The starting design was a nanobody directed at a putative nucleoside 2-deoxyribosyltransferase. Every effect on binding described here comes from a computer's assessment of predicted structures, and neither structures nor outcomes were measured. Residues are numbered sequentially along each chain, without an antibody numbering scheme.

Target: MKVYIAAGLFTIGQRITNELIYDKLKSKIPNLEIYLPQKNEAINSKENFADSVMIFRADYAELSNSDFLIAVLDDMDHGMLVELGIMFEQGKRIFALASDIRTQGRDNKQKYEAFLKDPFELQWQYFNLFAIGAIKESGGGIYTNIDDLVKAVKEYVEGTN

Starting nanobody: QVQLVESGGGLVQPGGSLRLSCAASGFISEVRSMGWYRQAPGKQRELVARFTRSRLAAYADSVKGRFTISGDNAKNTVYLQMNSLKPEDTAVYYCNAYIRARGSRPGADKYWGQGTQVTVSS

Predicted starting complex, target first:
């Protein structure tokens, strides 16, 4: 079984997060084949040229060769959202990480009161609801930490044979 | 019960053509995507082509320009037209699909056919 990790990959923090997910998956699910775009030497070679259609077709081929998706929702990366939509349309499950700490404190009454008084006092992380809907409709899930994400992926991989 | 049935395999000379078919049947709510994989003796199963309702297909590099995947959504059927066949195309070809079965949990599940042999030999 093969997973595609869809995430932003431009900042140091993004790349470190993606490597941590990769390492935890390998540790807990050693037979899982993992595609992590930032490790693809052919795409990153200075001697290669690829226009937008060539990049899209290469990524579309890698997505099509993968059985399911892990989506890192942090930063709502535009490329990740396109990959998410493609995998949903292919009928593949999407497991998502939403690690922003502003997903906590939903029972805090003062946060609700602040927002009621002023719309610019929104205290929680915003998510694009169309993306959230696609994840839920895929039969996957949304997790707030890497350990819960990896546990859900392991259950899926082992339950699928 | 969902089933995938392949047909159209056989023996063909190098440079020849074959057309594979795969039909999905059973208690199906929706077919999301269908594809073809192949496995040569002693090798891992590899994706050959995948097709979705968007009609954009994905191909392995080794078959681009020679193979064409297409589908008939009304029949839940996918086809693989294989032209300019080479000895290295010799393998068991498997149909694969992501299907939401009637009465199943949310999401689609992966299904496999039994395989059809393609042999390219002089």
């Amino acid at each position: 079984m093969k997973v595609y990790i869809a995430a932003g990959l431009f900042t140091i923090g993004q790349r470190i997060t993606n490597e941590l997910i990769y390492d935890k998956l390998k540790s807990k699910i050693p037979n899982l084949e993992i595609y992590l775009p930032q490790k693809n030497e052919a795409i990153n070679s200075k001697e290669n040229f690829a226009d937008s259609v060539m990049i899209f077709r290469a990524d579309y081929a890698e997505l099509s060769n993968s059985d399911f998706l892990i989506a890192v929702l942090d930063d709502m990366d535009h490329g990740m959202l396109v990959e998410l939509g493609i995998m949903f349309e292919q009928g593949k499950r999407i497991f998502a990480l939403a690690s922003d700490i502003r997903t906590q404190g939903r029972d805090n009454k003062q946060k609700y009161e602040a927002f009621l008084k002023d719309p610019f006092e929104l205290q929680w992380q915003y998510f694009n609801l169309f993306a959230i809907g696609a994840i839920k409709e895929s039969g996957g899930g949304i997790y707030t930490n890497i350990d819960d994400l990896v546990k859900a992926v392991k259950e899926y991989v082992e339950g699928t044979n | 019960q969902v089933q995938l049935v392949e047909s159209g395999g056989g023996l063909v000379q190098p440079g020849g053509s074959l057309r594979l078919s795969c039909a999905a049947s059973g208690f199906i709510s929706e077919v999301r995507s269908m594809g073809w994989y192949r496995q040569a003796p002693g090798k891992q199963r590899e994706l050959v082509a995948r097709f979705t309702r968007s009609r954009l297909a994905a191909y392995a590099d080794s078959v681009k320009g020679r193979f064409t995947i297409s589908g008939d959504n009304a029949k839940n059927t996918v086809y693989l037209q294989m032209n300019s066949l080479k000895p290295e195309d010799t393998a068991v070809y498997y149909c694969n699909a992501y299907i939401r079965a009637r009465g199943s949990r949310p999401g689609a599940d992966k299904y496999w056919g039994q395989g059809t042999q393609v042999t390219v030999s002089s």

In CDR1, the nanobody's Arg32 and Ser33 hydrogen-bonded to the backbone of target Phe88 and Gln90, near the end of a helix. CDR2 and framework Leu47 covered another helix, around target Tyr60 and Ser64. CDR3 lay over the target's loops, with salt bridges from Asp109 to target Arg93 and from Lys110 to target Asp67.

## Candidate 1: CDR1 and position 108

R32L/S33G/A108R reduced predicted binding relative to the start, and the nanobody could not be placed reliably. Leucine cannot donate the side-chain hydrogen bonds that arginine can, and glycine leaves no side chain to rest on target Gln90. Arginine also added bulk where Ala108 had met target Gly91. Any of these could have contributed.

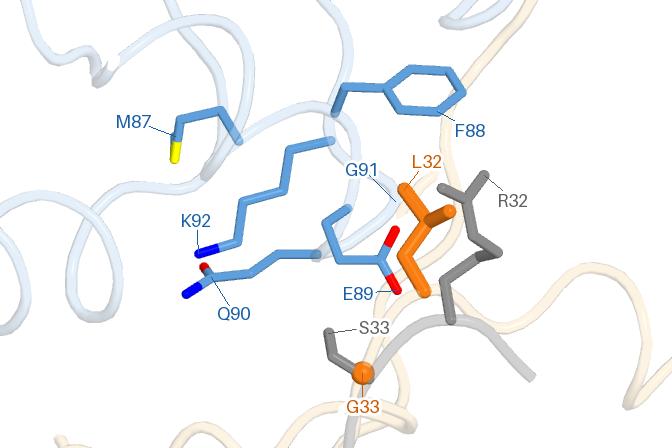
R32L/S33G laid onto the starting pose near target Phe88, Gln90 and Gly91, with old side chains gray, new ones orange and target residues blue. Only one of the repeated predictions is pictured each time, with dashes for its possible hydrogen bonds; the discussion ignores those that don't recur across predictions.

## Candidate 2: positions 56, 58 and 106

With L56M/A58Y/P106R, predicted binding improved. Ala58 had touched only target Tyr60, whereas the broad tyrosine ring lay across Tyr60, Ala61 and Ser64. Pro106 had grazed the target, while arginine rested against its Lys136 and Glu137. Met56 made less contact than leucine had, so the other two mutations look the likelier contributors. Binder Ser54 also gained a hydrogen bond to target Glu89. This became the current lead.

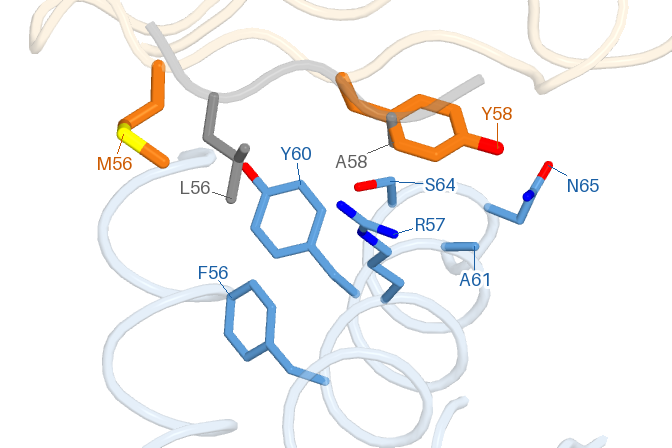
A58Y and L56M beside target Phe56, Tyr60, Ala61 and Ser64.

## Candidate 3: positions 106 and 108

R106Y/A108T was expected to be a weaker binder than the current lead, and its pose was uncertain. Tyrosine lacks the flexibility and positive charge that may suit Arg106 to target Glu137. Threonine added a branched side chain where alanine had only brushed the target.

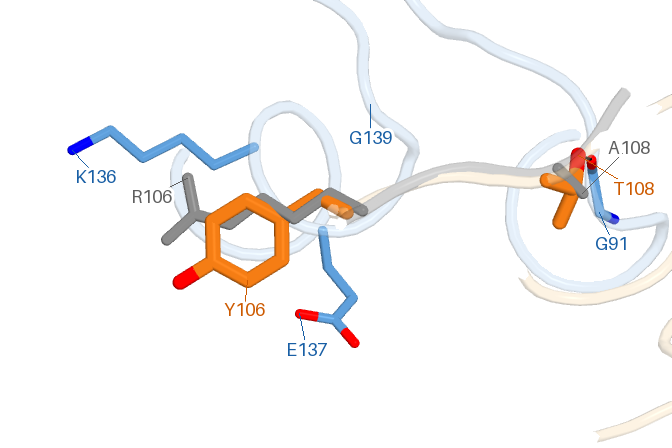
R106Y and A108T near target Gly91, Lys136 and Glu137.

## Candidate 4: one mutation in each CDR

Predicted binding fell sharply with R32K/R53G/Y98N, leaving no dependable pose. Lysine kept the charge of Arg32 but lacked its flat, hydrogen-bonding guanidinium group. Tyr98 had bonded to target Asp67 while lying on Gly91 and Lys92, a span asparagine is probably too short to cover. Arg53 had hardly met the target.

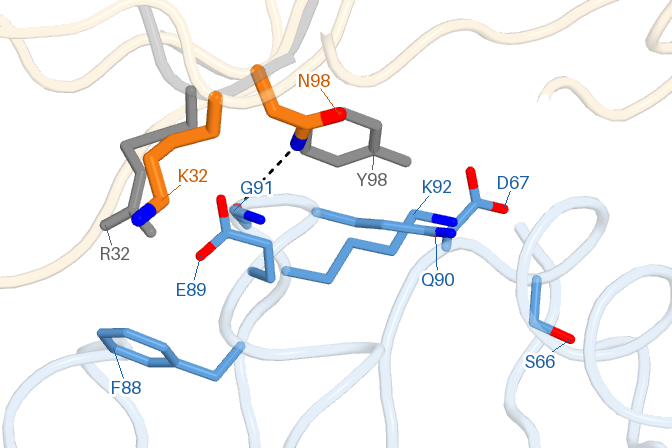
R32K and Y98N near target Asp67, Phe88, Gly91 and Lys92.

## Candidate 5: positions 32, 52 and 106

R32V/T52K/R106Y was expected to bind much more weakly, and no clear placement emerged. It removed the arginines that met target Phe88 and Glu137. It also put a long lysine where compact Thr52 had nestled against target Glu89 and Gln90, perhaps crowding that spot despite the favorable charge.

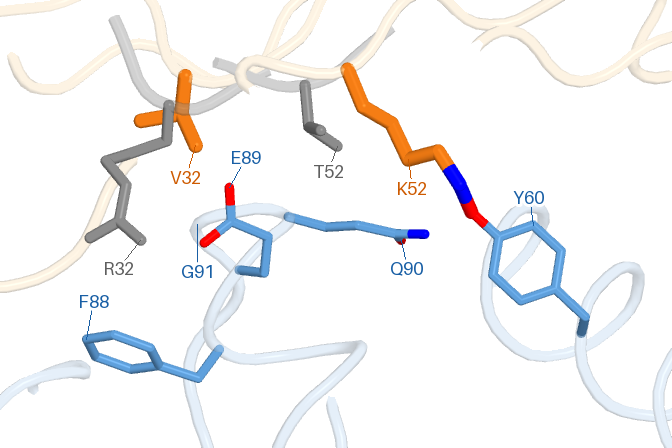
R32V and T52K near target Phe88, Glu89 and Gln90.

## Candidate 6: neighbors in CDR3

R106G/G107P lowered predicted binding. Gly106 made no lasting contact where arginine had leaned on target Lys136 and Glu137. Gly107 had formed a backbone-to-backbone hydrogen bond with Glu137, and proline, which has no amide hydrogen, sat against target Arg93 and Gly139 instead. That new packing apparently did not make up for the losses.

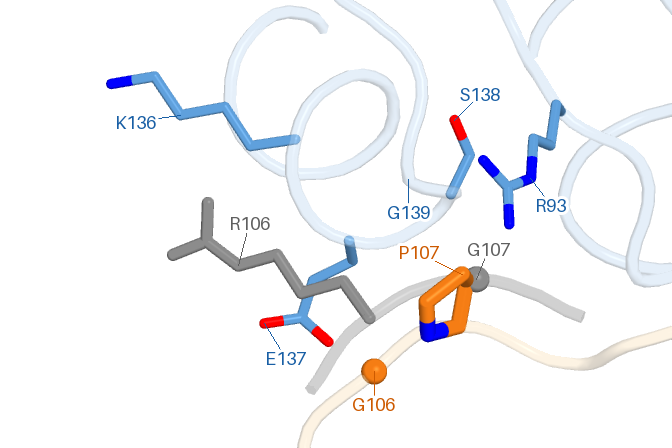
R106G and G107P beside target Arg93, Lys136, Glu137 and Gly139.

## Candidate 7: position 58 and CDR3

Y58V/G103E/R105S/G107P also reduced predicted binding, with no trustworthy pose. Valine offers the target's Tyr60 helix much less surface than tyrosine, and proline again replaced the hydrogen-bonding Gly107. Binder positions 103 and 105 had no steady contacts to lose, though they could affect loop shape.

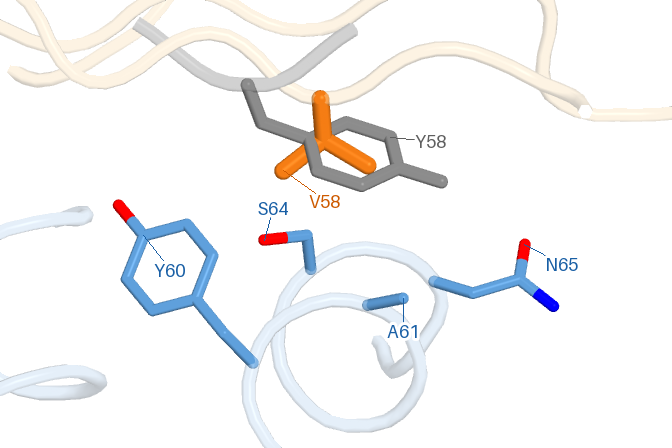
Y58V beside target Tyr60, Ala61, Ser64 and Asn65.

## Candidate 8: positions 32 and 54

For R32L/S54D, predicted binding was greatly reduced and the pose was unresolved. Besides losing Arg32, the nanobody now had a negative charge where Ser54 had hydrogen-bonded to target Glu89. Repulsion between the two carboxylates is a plausible part of the explanation.

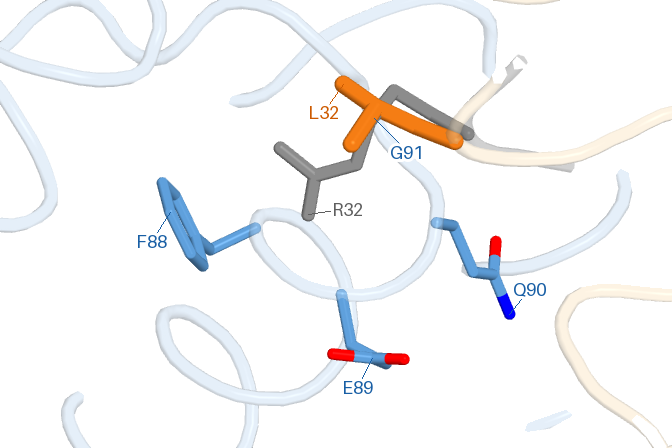
R32L near target Phe88, Glu89, Gln90 and Gly91.

## Candidate 9: positions 52 and 54

T52N/S54H was expected to be a far weaker binder, with no convincing placement. Both original residues were small and sat against target Glu89. Their replacements can still form hydrogen bonds, which suggests that size or geometry was the difficulty.

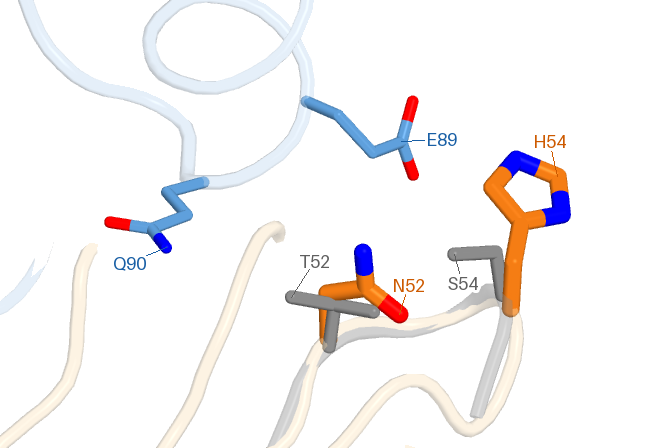
T52N and S54H beside target Glu89 and Gln90.

## Candidate 10: positions 32, 53, 107 and 108

R32V/R53P/G107N/A108I cut predicted binding heavily and gave no reliable pose. Valine could not reproduce the bond from Arg32 to target Phe88. Proline may have constrained CDR2, while the other two mutations enlarged CDR3 residues close to target Glu137 and Gly91. Their separate effects are unknown.

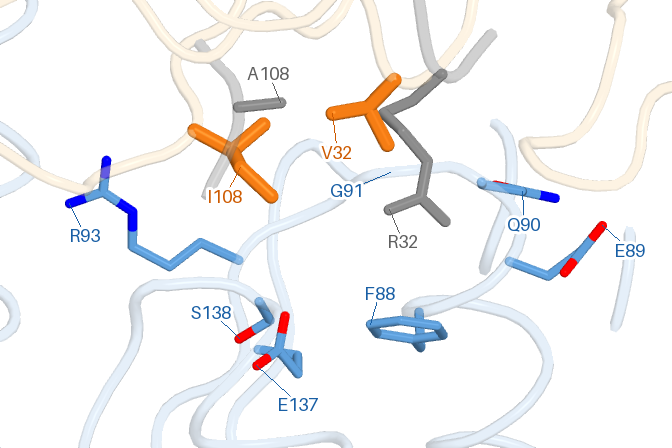
R32V and A108I near target Phe88, Gly91, Arg93 and Ser138.

## Candidate 11: two lysines

A57K/S104K improved predicted binding. Neither original residue had held a steady contact. Lys57 only brushed target Tyr60, and Lys104 came near the like-charged target Arg93, so their own contacts do not explain the gain. Binder Arg32, however, acquired a salt bridge with target Glu89, perhaps through a small shift in pose. Both lysines were carried forward in the new lead.

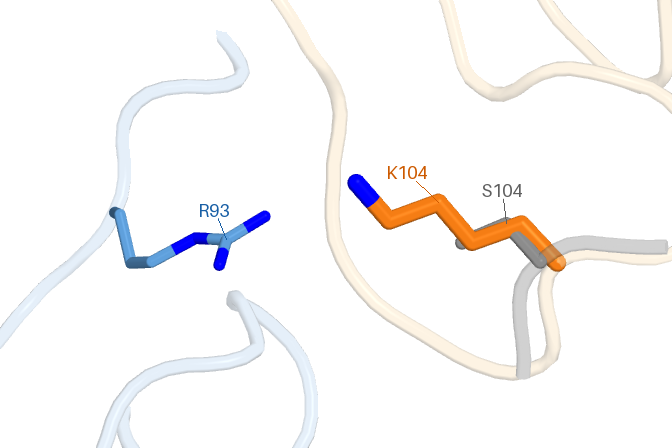
S104K beside target Arg93.

## Candidate 12: positions 50 and 58

Against this lead, R50K/Y58R greatly reduced predicted binding, and the pose became uncertain. Arg50 had rested on target Gln90, near the positive Lys92, and lysine retained that like charge. Arginine at 58 replaced a ring that had covered target Tyr60, Ala61 and Ser64, a neutral patch offering little to a charged side chain.

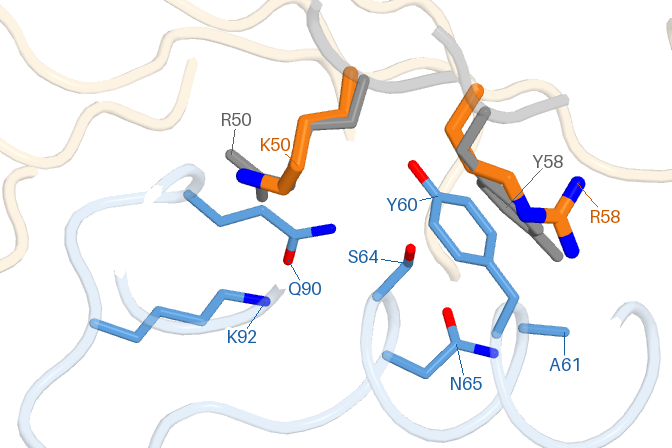
Y58R and R50K near target Tyr60, Ser64, Gln90 and Lys92.

## Candidate 13: two aromatic residues

R50F/R106Y was expected to bind far more weakly and could not be positioned with confidence. Phenylalanine removed the charge near target Lys92 but brought a rigid, nonpolar ring to the polar surface around Gln90. Tyrosine once more displaced the arginine lying on target Lys136 and Glu137.

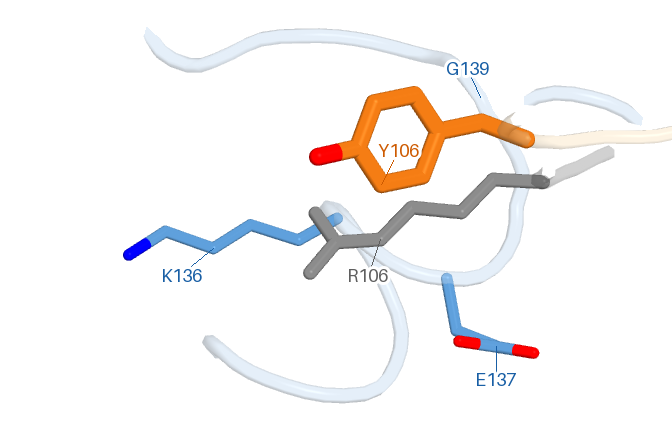
R106Y near target Lys136, Glu137 and Gly139.

## Candidate 14: CDR2 and CDR3 together

R50Q/S54A/R105E/A108N was expected to be a stronger binder. Gln50 still rested on target Gln90, without placing a positive charge near Lys92. Ala54 gave up serine's side-chain bond to target Glu89 but kept the backbone one. Asn108 hydrogen-bonded to the backbone of target Gly91, which alanine had only skimmed. Position 105 remained without steady contact.

Elsewhere, binder Thr52 gained a hydrogen bond to Glu89, and Met56 settled against target Ile86 and Glu89. The nanobody lost the hydrogen bonds from Arg32 to Phe88 and from Tyr98 to Asp67, along with the salt bridge from Asp109 to Arg93. No one mutation can be credited for the net gain, and all four went into the current lead.

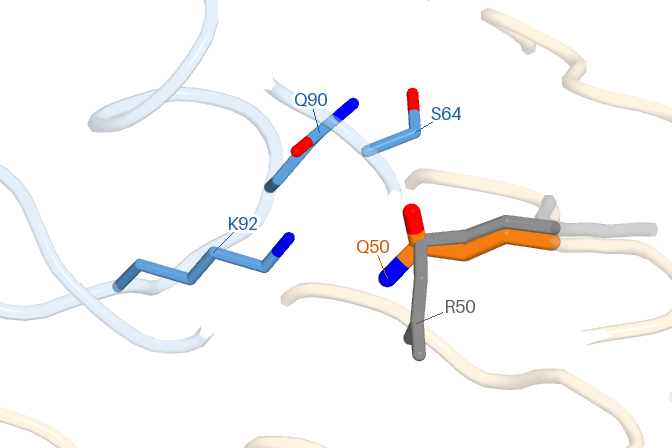
R50Q beside target Ser64, Gln90 and Lys92.

## Candidate 15: positions 50 and 54

Q50Y/A54S sharply reduced predicted binding. Tyr50 still touched target Gln90, and Ser54 regained its side-chain bond to Glu89. However, binder Met56 lost contact with target Ile86, and Tyr58 lost a hydrogen bond to target Asn65. Because earlier leads had carried Ser54, the bulky Tyr50 is the likelier cause, possibly by nudging CDR2 out of place.

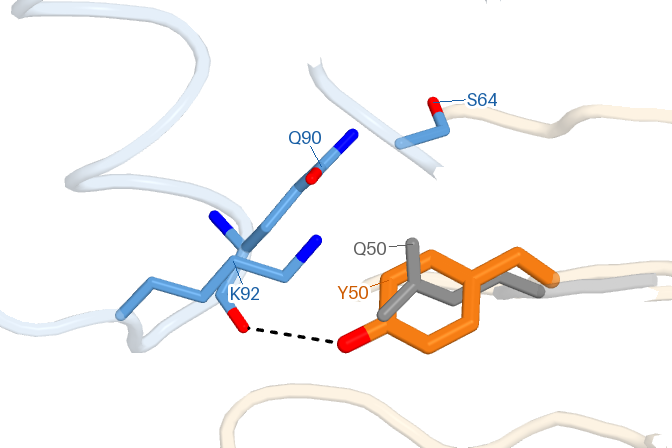
Q50Y beside target Ser64, Gln90 and Lys92.

## The resulting design

Candidate 14 was the best overall, combining its mutations with those of candidates 2 and 11. Its modelled interface was confident, and its predicted binding was much improved over the start.

Final nanobody: QVQLVESGGGLVQPGGSLRLSCAASGFISEVRSMGWYRQAPGKQRELVAQFTRARMKYYADSVKGRFTISGDNAKNTVYLQMNSLKPEDTAVYYCNAYIRARGKERGNDKYWGQGTQVTVSS

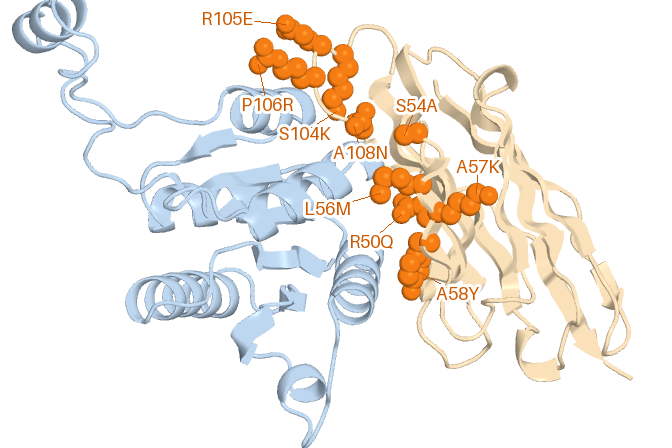
The final complex, with the target pale blue, the nanobody pale orange and side chains that differ from the start shown as orange spheres.

## What this target wants

The predictions favor a binder that surrounds target Glu89, Gln90 and Gly91 with polar contacts. Arg32 supplied a salt bridge to Glu89, while Ser33, Thr52, the backbone of Ala54 and Asn108 supplied hydrogen bonds to this stretch. Small residues appear to suit positions 52 and 54, and neutral, flexible glutamine suits position 50.

On the target's Tyr60 helix, the predictions favor broad packing from Tyr58, flanked by Met56 and Leu47. In CDR3 they favor Tyr98 over target Gly91 and Lys92, with Arg106 and Gly107 against target Glu137. Salt bridges from Arg100 to Glu137 and from Lys110 to Asp67 completed the modelled interface.

They disfavor replacing Arg32, Tyr58 or Arg106, placing rings at 50, enlarging 52 or 54, adding an acid beside target Glu89, and putting proline at 107. Every candidate carried several mutations, so these preferences are inferred from combinations.